# Side-chain changes in a minibinder against a cupin domain

The site poses a problem of mixed chemistry: a binder must cover aromatic and aliphatic side chains on the target's strands while accommodating polar groups at their margins. The target is the cupin type-1 domain of probable oxalate decarboxylase ARB_04859 from Arthroderma benhamiae. The binder has 65 residues and meets it mainly through a helix and its second strand.

Target sequence: FHISNAPEIQVPGGGGTIQVVDSKNFPVSKTIACAVVRLKPGGMRELHWHPTAEEWLYFHSGNARATVYIGGGLARTFDFTAGDAGVFPDNSGHYIENTSETEELIYLELYKADRVADVSLSQWLALTPSDIAAAAINVPIEVIE

Starting binder: SDDIIKLIYPFEFYDIKKGKIREITVVFYLPRDDDDEEENEKKVKDTKEQLYALLTLFADYINNN

Structure prediction before any mutation:
């Protein structure tokens, strides 16, 4: 098995790729799964969260900035460089951006779950009735549609 | 007894492209069953085996991409 052969999931907006290794494509992943994320210089992985598991991260290359939303109106913003590790609690919204102008950001995500599952802002908007989504973020409905 | 198992898993691989050893130390907190130490031990063992497998795949990915 090679991670490079896993399907490339495109980051919305074309800023990078995600390749997932979980119980769906790797039988060994019974309770732990991973993903490898690549972001182009200036690329960003949109706001998302993991309802089922906390996320452990290792930053291999590039420079990252992430904000983690920890509930109660609290958020923390962190900067990471190659070799750094981080933890995002389950159900904590976050985004990650590549702050390098020249290097690709490559980082590993580990999950204490057999499947990688996330909910993203774009997915939330796409799955929510358009009138409710428009009301929630206070925009005309034609912006959502 | 504590409700949490702290698992520390050190992993090293040689990064061929950069010519240096990369060190990845995974720290997982796993739920502990106070009434079943055999299950706790099995959980740790199974987690370590999976981390080894996944981190080995990552090392291969880095060296081939």
């Amino acid at each position: 098995f090679h991670i490079s052969n896993a399907p490339e999931i495109q980051v919305p907006g074309g800023g990078g790729t995600i390749q997932v290794v979980d119980s769906k494509n790797f039988p060994v992943s019974k309770t732990i799964a991973c993903a490898v994320v690549r972001l182009k210089p200036g690329g960003m992985r949109e706001l998302h969260w993991h309802p089922t598991a906390e996320e452990w991260l290792y930053f291999h290359s590039g420079n990252a900035r992430a904000t983690v939303y920890i509930g109660g109106g609290l958020a923390r913003t962190f900067d990471f460089t190659a070799g750094d590790a981080g933890v995002f609690p389950d159900n904590s919204g976050h985004y990650i951006e590549n702050t390098s102008e020249t290097e690709e950001l490559i980082y590993l995500e580990l999950y204490k779950a057999d499947r990688v599952a996330d909910v993203s802002l774009s997915q939330w908007l796409a799955l929510t009735p358009s009138d409710i989504a428009a009301a929630a973020i206070n925009v005309p409905i034609e912006v959502i549609e | 007894s504590d409700d949490i198992i702290k698992l520390i898993y050190p992993f090293e691989f040689y990064d061929i492209k950069k010519g240096k050893i990369r060190e990845i130390t995974v720290v997982f907190y796993l739920p502990r069953d106070d009434d079943d130490e055999e299950e706790n031990e099995k959980k740790v063992k199974d987690t370590k085996e999976q981390l080894y497998a996944l981190l080995t795949l990552f090392a291969d990915y880095i060296n081939n991409n």

All structures are computer models, and binding effects are predicted from them, not measured. Each variant is built from the working design and compared with it, and its changes are dropped unless predicted binding is stronger. Changed residues always belong to the binder.

## The second strand and its helical neighbours

Variant 1 changes valine 26 to glycine and tyrosine 29 to alanine. Val26 rests against target Trp56 and Leu110, while Tyr29 hydrogen-bonds through the backbone to target Lys112. Predicted binding is much weaker. Ala29 keeps that bond, but Gly26 only grazes Trp56, and binder Arg22 loses target His60. Binder Gln50 and Leu54 gain contacts with target Val28 and Leu110, respectively, which apparently cannot offset the lost packing and a more flexible strand.

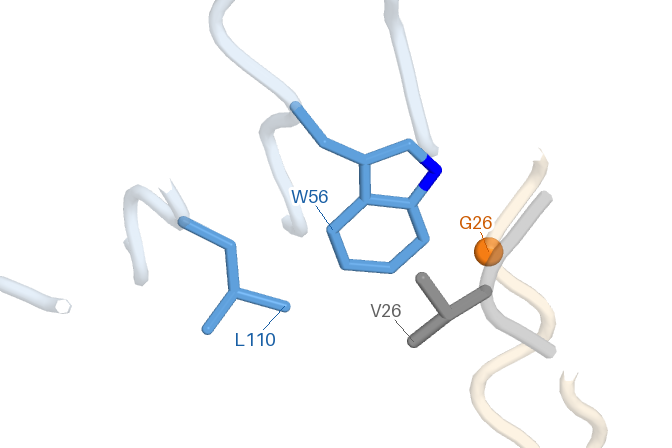
Valine 26 to glycine beside Trp56 and Leu110, with the old side chain gray, the new residue orange and target residues blue. Dashes in these pictures mark polar contacts in a single prediction; some don't hold up in repeat predictions, and the text doesn't count them.

Variant 2 changes aspartate 15 to tyrosine, threonine 25 to valine and threonine 47 to asparagine. Asp15 and Thr25 brush target His60 and Trp56, respectively, and Thr47 lies against target Ile32. The result is much weaker predicted binding, with no reliable placement of the binder. Asparagine may be too polar for Ile32, although its effect is not isolated.

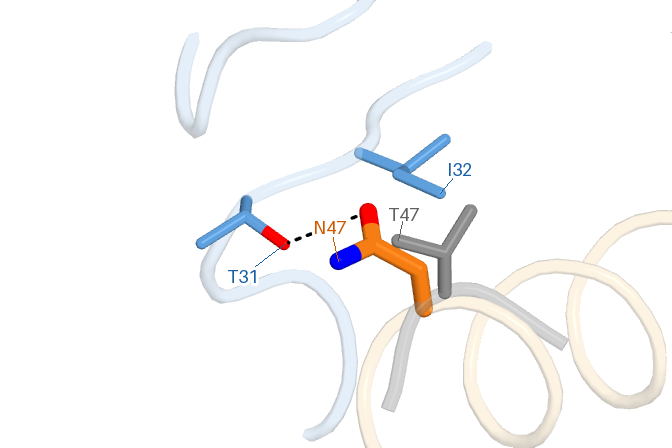
Threonine 47 to asparagine, with target Thr31 and Ile32.

Variant 3 changes phenylalanine 28 to leucine, glutamine 50 to arginine and phenylalanine 58 to tryptophan. Phe28 contacts target Ile32, Trp56, Leu110 and Lys112, and Phe58 contacts target Val36, Tyr58, His60 and Leu108. Gln50 hydrogen-bonds to the target backbone from Lys30 to Ile32, and to Thr31 itself. Predicted binding weakens sharply, and the binding mode is uncertain. Arginine probably cannot reproduce the amide's bonds, since its side chain donates but does not accept.

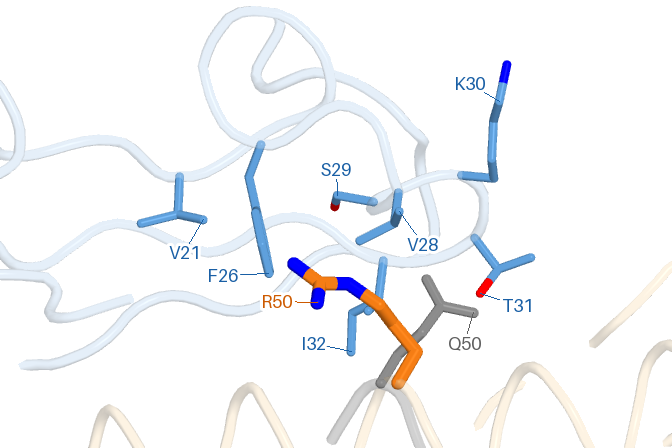
Glutamine 50 to arginine, with target Lys30, Thr31 and Ile32.

Variant 4 changes phenylalanine 28 to methionine, arginine 32 to lysine and isoleucine 62 to valine. Phe28 occupies the patch around target Ile32, Arg32 has no persistent contact, and Ile62 meets target His60. Predicted binding is essentially unchanged. Met28 loses target Trp56 but keeps Ile32, Leu110 and Lys112, Val62 still reaches His60, and Lys32 stays free. A flexible nonpolar chain seems able to replace the ring.

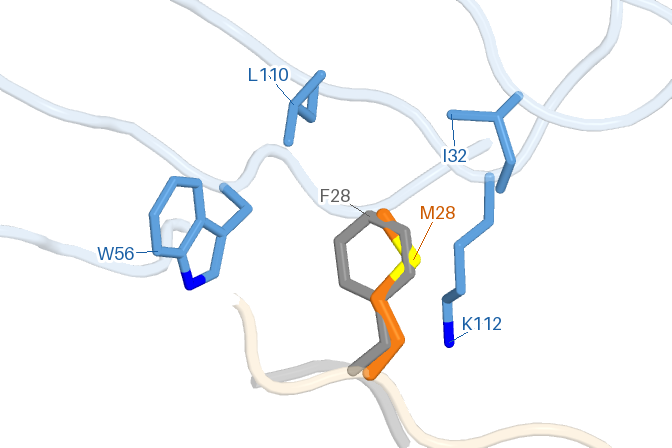
Phenylalanine 28 to methionine among target Ile32, Trp56, Leu110 and Lys112.

## The helix and the target's N-terminal region

Variant 5 changes glutamate 23 to aspartate, leucine 51 to asparagine and leucine 57 to isoleucine. Glu23 skims target Tyr58, Leu51 skims target Ile32 and Leu110, and Leu57 nestles against target Phe1, Ile3 and Phe26. Binding is predicted to be far weaker, and no dependable complex emerges. Asparagine and isoleucine both favor helices less than leucine, which may contribute.

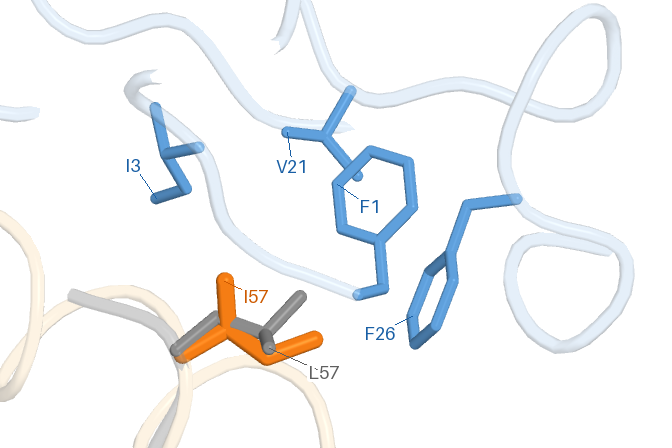
Leucine 57 to isoleucine, overlaid on the earlier pose, near target Phe1, Ile3 and Phe26.

Variant 6 changes aspartate 15 to lysine, phenylalanine 58 to methionine and isoleucine 62 to glutamate. All lie by target His60, Asp15 only marginally, and Phe58 also covers target Val36, Tyr58 and Leu108. Predicted binding is much weaker, leaving the new contacts unresolved. Losing a flat ring and adding charge nearby could both disturb this patch.

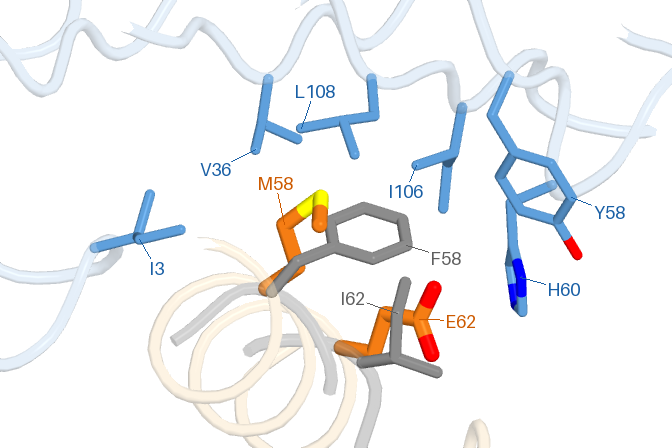
Phenylalanine 58 to methionine and isoleucine 62 to glutamate, overlaid on the earlier pose, near target Tyr58 and His60.

Variant 7 changes glutamate 23 to aspartate, leucine 51 to valine and tyrosine 61 to phenylalanine. Glu23 and Leu51 make only glancing contacts, whereas Tyr61 lies on target Ile3, Ser4 and Val36 and hydrogen-bonds to target Arg38. Much weaker binding is predicted, without a trustworthy pose. Phenylalanine lacks the hydroxyl that presumably makes this bond, one plausible cause.

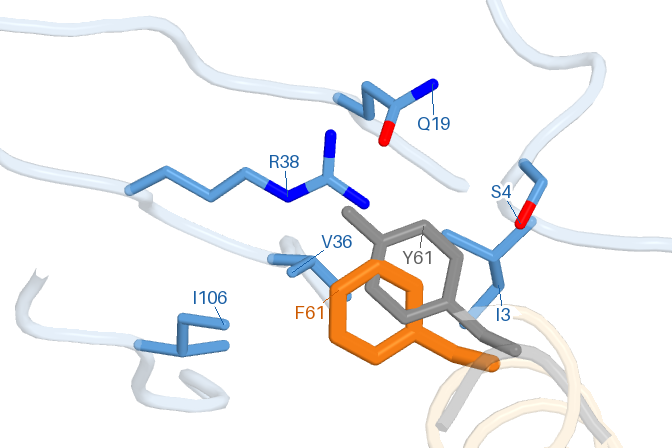
Tyrosine 61 to phenylalanine, with target Ile3, Ser4, Val36 and Arg38.

## The surface around target Ile32 and Leu110

Variant 8 changes phenylalanine 28 to glutamine and leucine 51 to lysine. Both original residues face target Ile32 and Leu110, Phe28 closely and Leu51 lightly. Predicted binding falls steeply, and the binder's position is unclear. Polar groups probably pay too much to shed water against these hydrocarbon side chains.

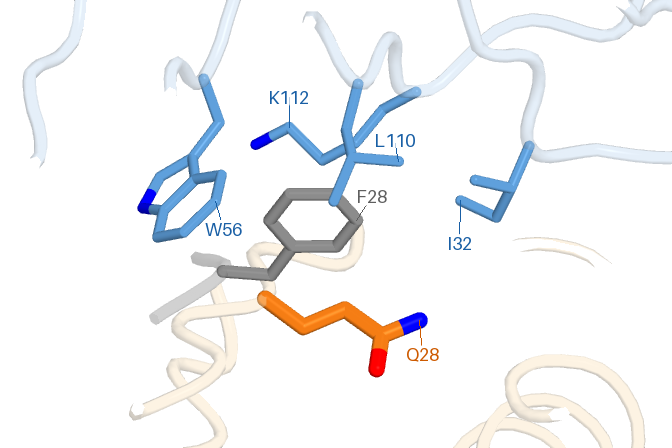
Phenylalanine 28 to glutamine, overlaid on the earlier pose, near target Ile32 and Leu110.

Variant 9 changes glutamine 50 to leucine, leucine 51 to phenylalanine and tyrosine 61 to histidine. Gln50 bonds to the target loop at Thr31, Leu51 grazes target Ile32 and Leu110, and Tyr61 bonds to target Arg38. Predicted binding is far weaker, with no settled arrangement. Leucine's side chain cannot hydrogen-bond and histidine is shorter than tyrosine, so both polar attachments may suffer.

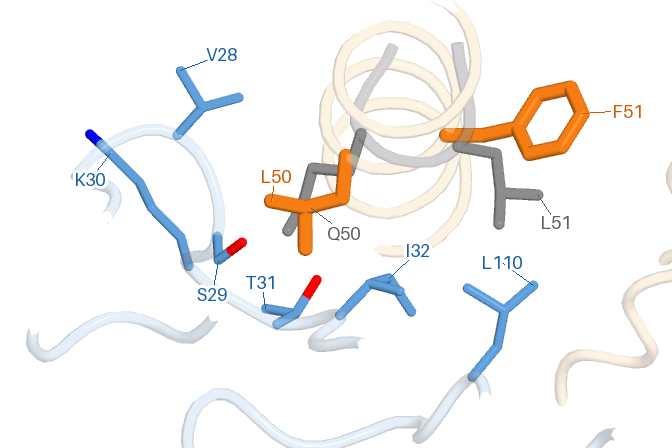
Glutamine 50 to leucine and leucine 51 to phenylalanine, overlaid on the earlier pose, near target Thr31, Ile32 and Leu110.

Variant 10 changes phenylalanine 28 to isoleucine, glutamine 50 to leucine and leucine 54 to methionine. All contact target Ile32, and Leu54 also meets target Val21, Phe26, Ala33 and Cys34. This combination greatly weakens predicted binding and yields no credible pose. Nonpolar side chains alone may not suit a loop with backbone groups to satisfy.

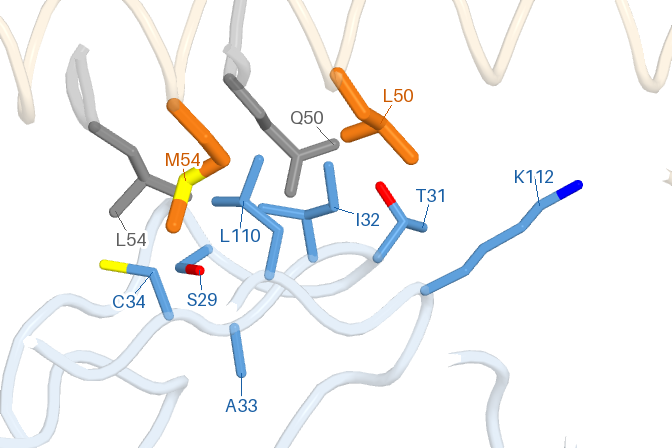
Leucine 54 to methionine and glutamine 50 to leucine, with target Thr31, Ile32, Ala33 and Cys34.

Variant 11 changes valine 26 to histidine and phenylalanine 58 to tyrosine. Val26 covers target Trp56 and Leu110, and Phe58 sits among target Val36, Tyr58, His60 and Leu108. Predicted binding is much weaker, and the contacts cannot be assigned. Both changes add bulk and polarity where there may be room for neither.

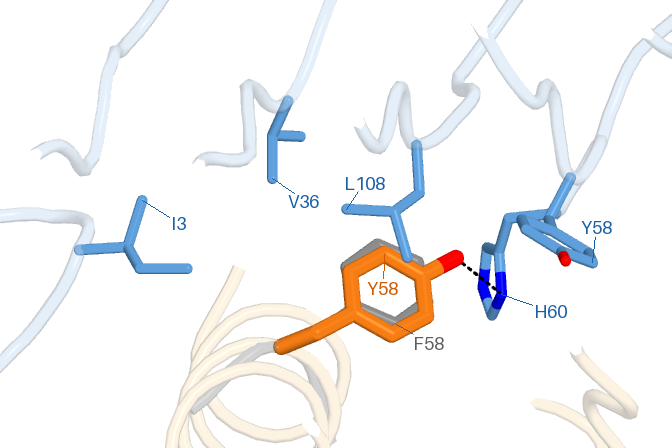
Phenylalanine 58 to tyrosine among target Val36, Tyr58, His60 and Leu108.

## The strand margin, helix face and loops

Variant 12 changes threonine 25 to valine, valine 27 to tyrosine and threonine 47 to valine. Thr25 and Val27 brush target Trp56, and Thr47 rests on target Ile32. Predicted binding is stronger, and this variant becomes the working design. The contacts stay the same and so do not explain the gain. Valine keeps threonine's shape with a methyl replacing the hydroxyl, which may suit Ile32, but no single change can be credited.

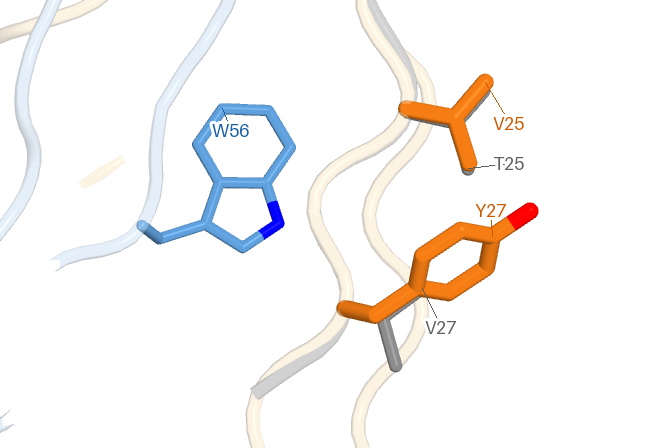
Valine 27 to tyrosine and threonine 25 to valine beside target Trp56.

Variant 13 changes alanine 53 to methionine and leucine 54 to proline. Both original residues touch target Phe26, with Leu54 extending to target Val21, Ile32, Ala33 and Cys34. Far weaker binding is predicted, and the pose is indeterminate. Proline lacks a backbone NH and probably disrupts the helix.

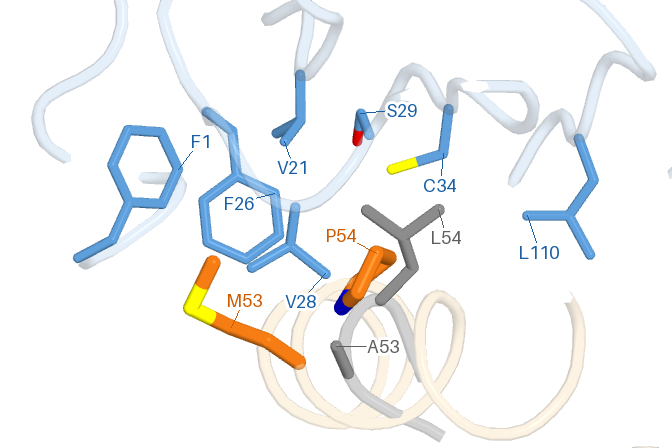
Leucine 54 to proline and alanine 53 to methionine, overlaid on the earlier pose, near target Val21, Phe26 and Cys34.

Variant 14 changes leucine 57 to tyrosine and phenylalanine 58 to leucine. Leu57 contacts target Phe1, Ile3 and Phe26, and Phe58 fills the patch by target Tyr58 and Leu108. Predicted binding drops markedly, with no convincing placement. Tyrosine may crowd one site while leucine underfills the other.

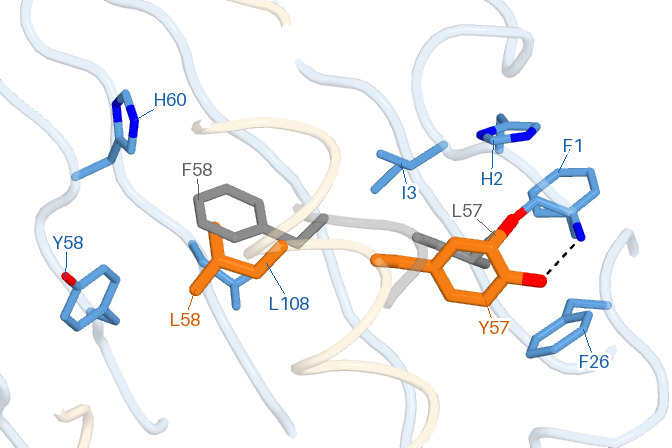
Leucine 57 to tyrosine and phenylalanine 58 to leucine, with target Phe1, Phe26, Tyr58 and Leu108.

Variant 15 changes lysine 18 to arginine, valine 25 to isoleucine and leucine 51 to valine. Lys18 has no lasting contact, Val25 grazes target Trp56, and Leu51 grazes target Ile32 and Leu110. Predicted binding is weaker. Ile25 still skims Trp56, while Val51 loses steady contact. Binder Arg18 and Asp15 gain hydrogen bonds to target His60, as does binder Asn65 to target Ser4. Such bonds may add little if water competes for them.

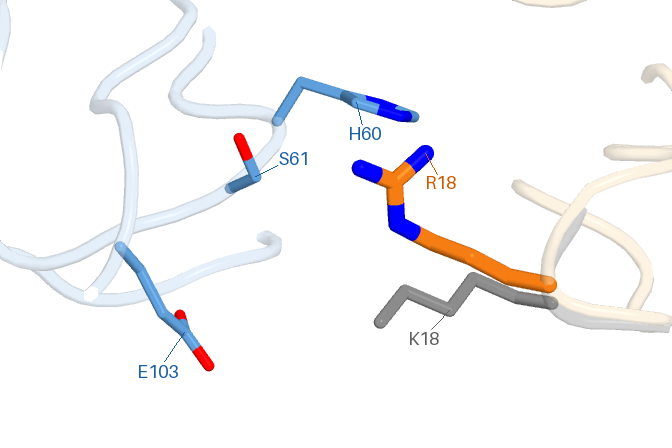
Lysine 18 to arginine, with target His60, Ser61 and Glu103.

Variant 16 changes lysine 18 to tyrosine and valine 47 to leucine. Lys18 makes no steady contact, and Val47 abuts target Ile32. The outcome is much weaker predicted binding and an unreliable pose. Leucine may be too long here, though the loop change could equally be responsible.

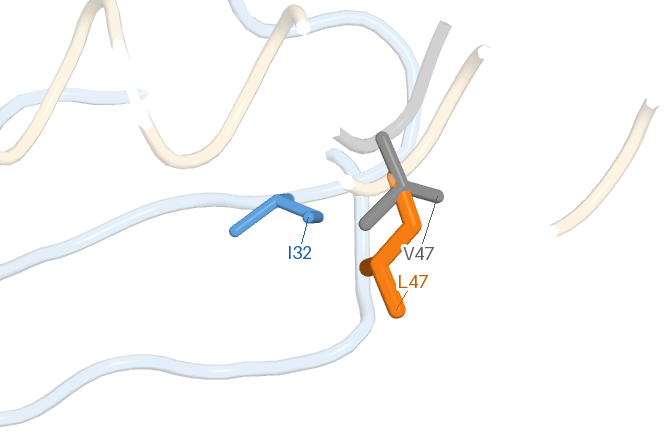
Valine 47 to leucine beside target Ile32.

Variant 17 changes aspartate 3 to histidine and tyrosine 27 to valine, restoring the starting residue there. Asp3 has no persistent contact, and Tyr27 brushes target Trp56. Binding is predicted to be stronger, and both changes enter the working design. His3 stays clear of the target and Val27 only skims Trp56, so the contacts offer no explanation.

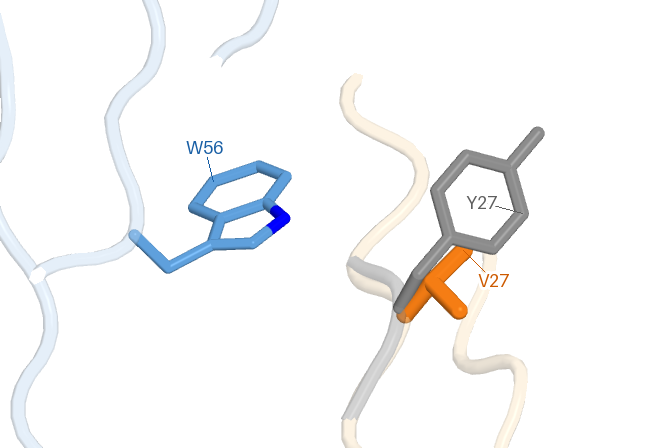
Tyrosine 27 to valine beside target Trp56.

## The resulting complex

Variant 17 is the best design overall, with a confidently modelled interface and much stronger predicted binding than the start. Its net changes are aspartate 3 to histidine, threonine 25 to valine and threonine 47 to valine.

Final binder: SDHIIKLIYPFEFYDIKKGKIREIVVVFYLPRDDDDEEENEKKVKDVKEQLYALLTLFADYINNN

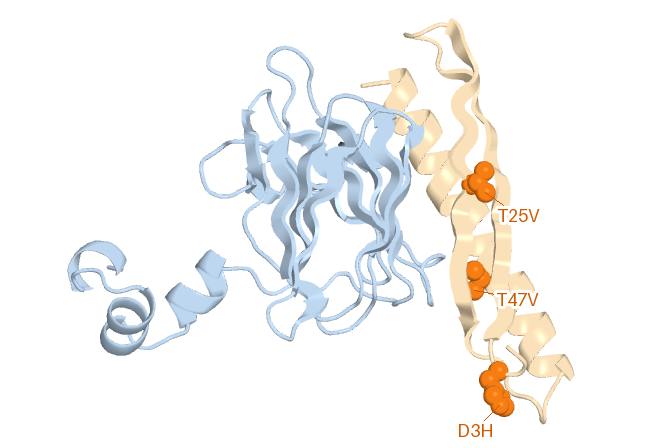
The final complex, with the target pale blue, the binder pale orange and side chains that differ from the start as orange spheres.

## What the target asks of a binder

Because the changes come in groups, preferences at single positions remain inferences. The predictions favor a nonpolar strand face, with binder Ile24 and Val26 over target Trp56 and phenylalanine or methionine at binder position 28. On the binder's helix, they favor compact Val47 against target Ile32, Leu54 and Leu57 around target Phe26, and Phe58 between target Val36, Tyr58, His60 and Leu108. Leu51 is worth keeping despite its light contact, as is a branched aliphatic residue at position 62.

The favored polar contacts join binder Gln50 to the target's Lys30 to Ile32 backbone, binder Tyr61 to target Arg38, binder Asp60 to target His2, and binder Tyr29, through the backbone, to target Lys112. The predictions argue against replacing Gln50 or Tyr61, adding polarity to the nonpolar patches, resizing Phe58, putting glycine in the strand or proline in the helix, and relying on extra hydrogen bonds at the margins.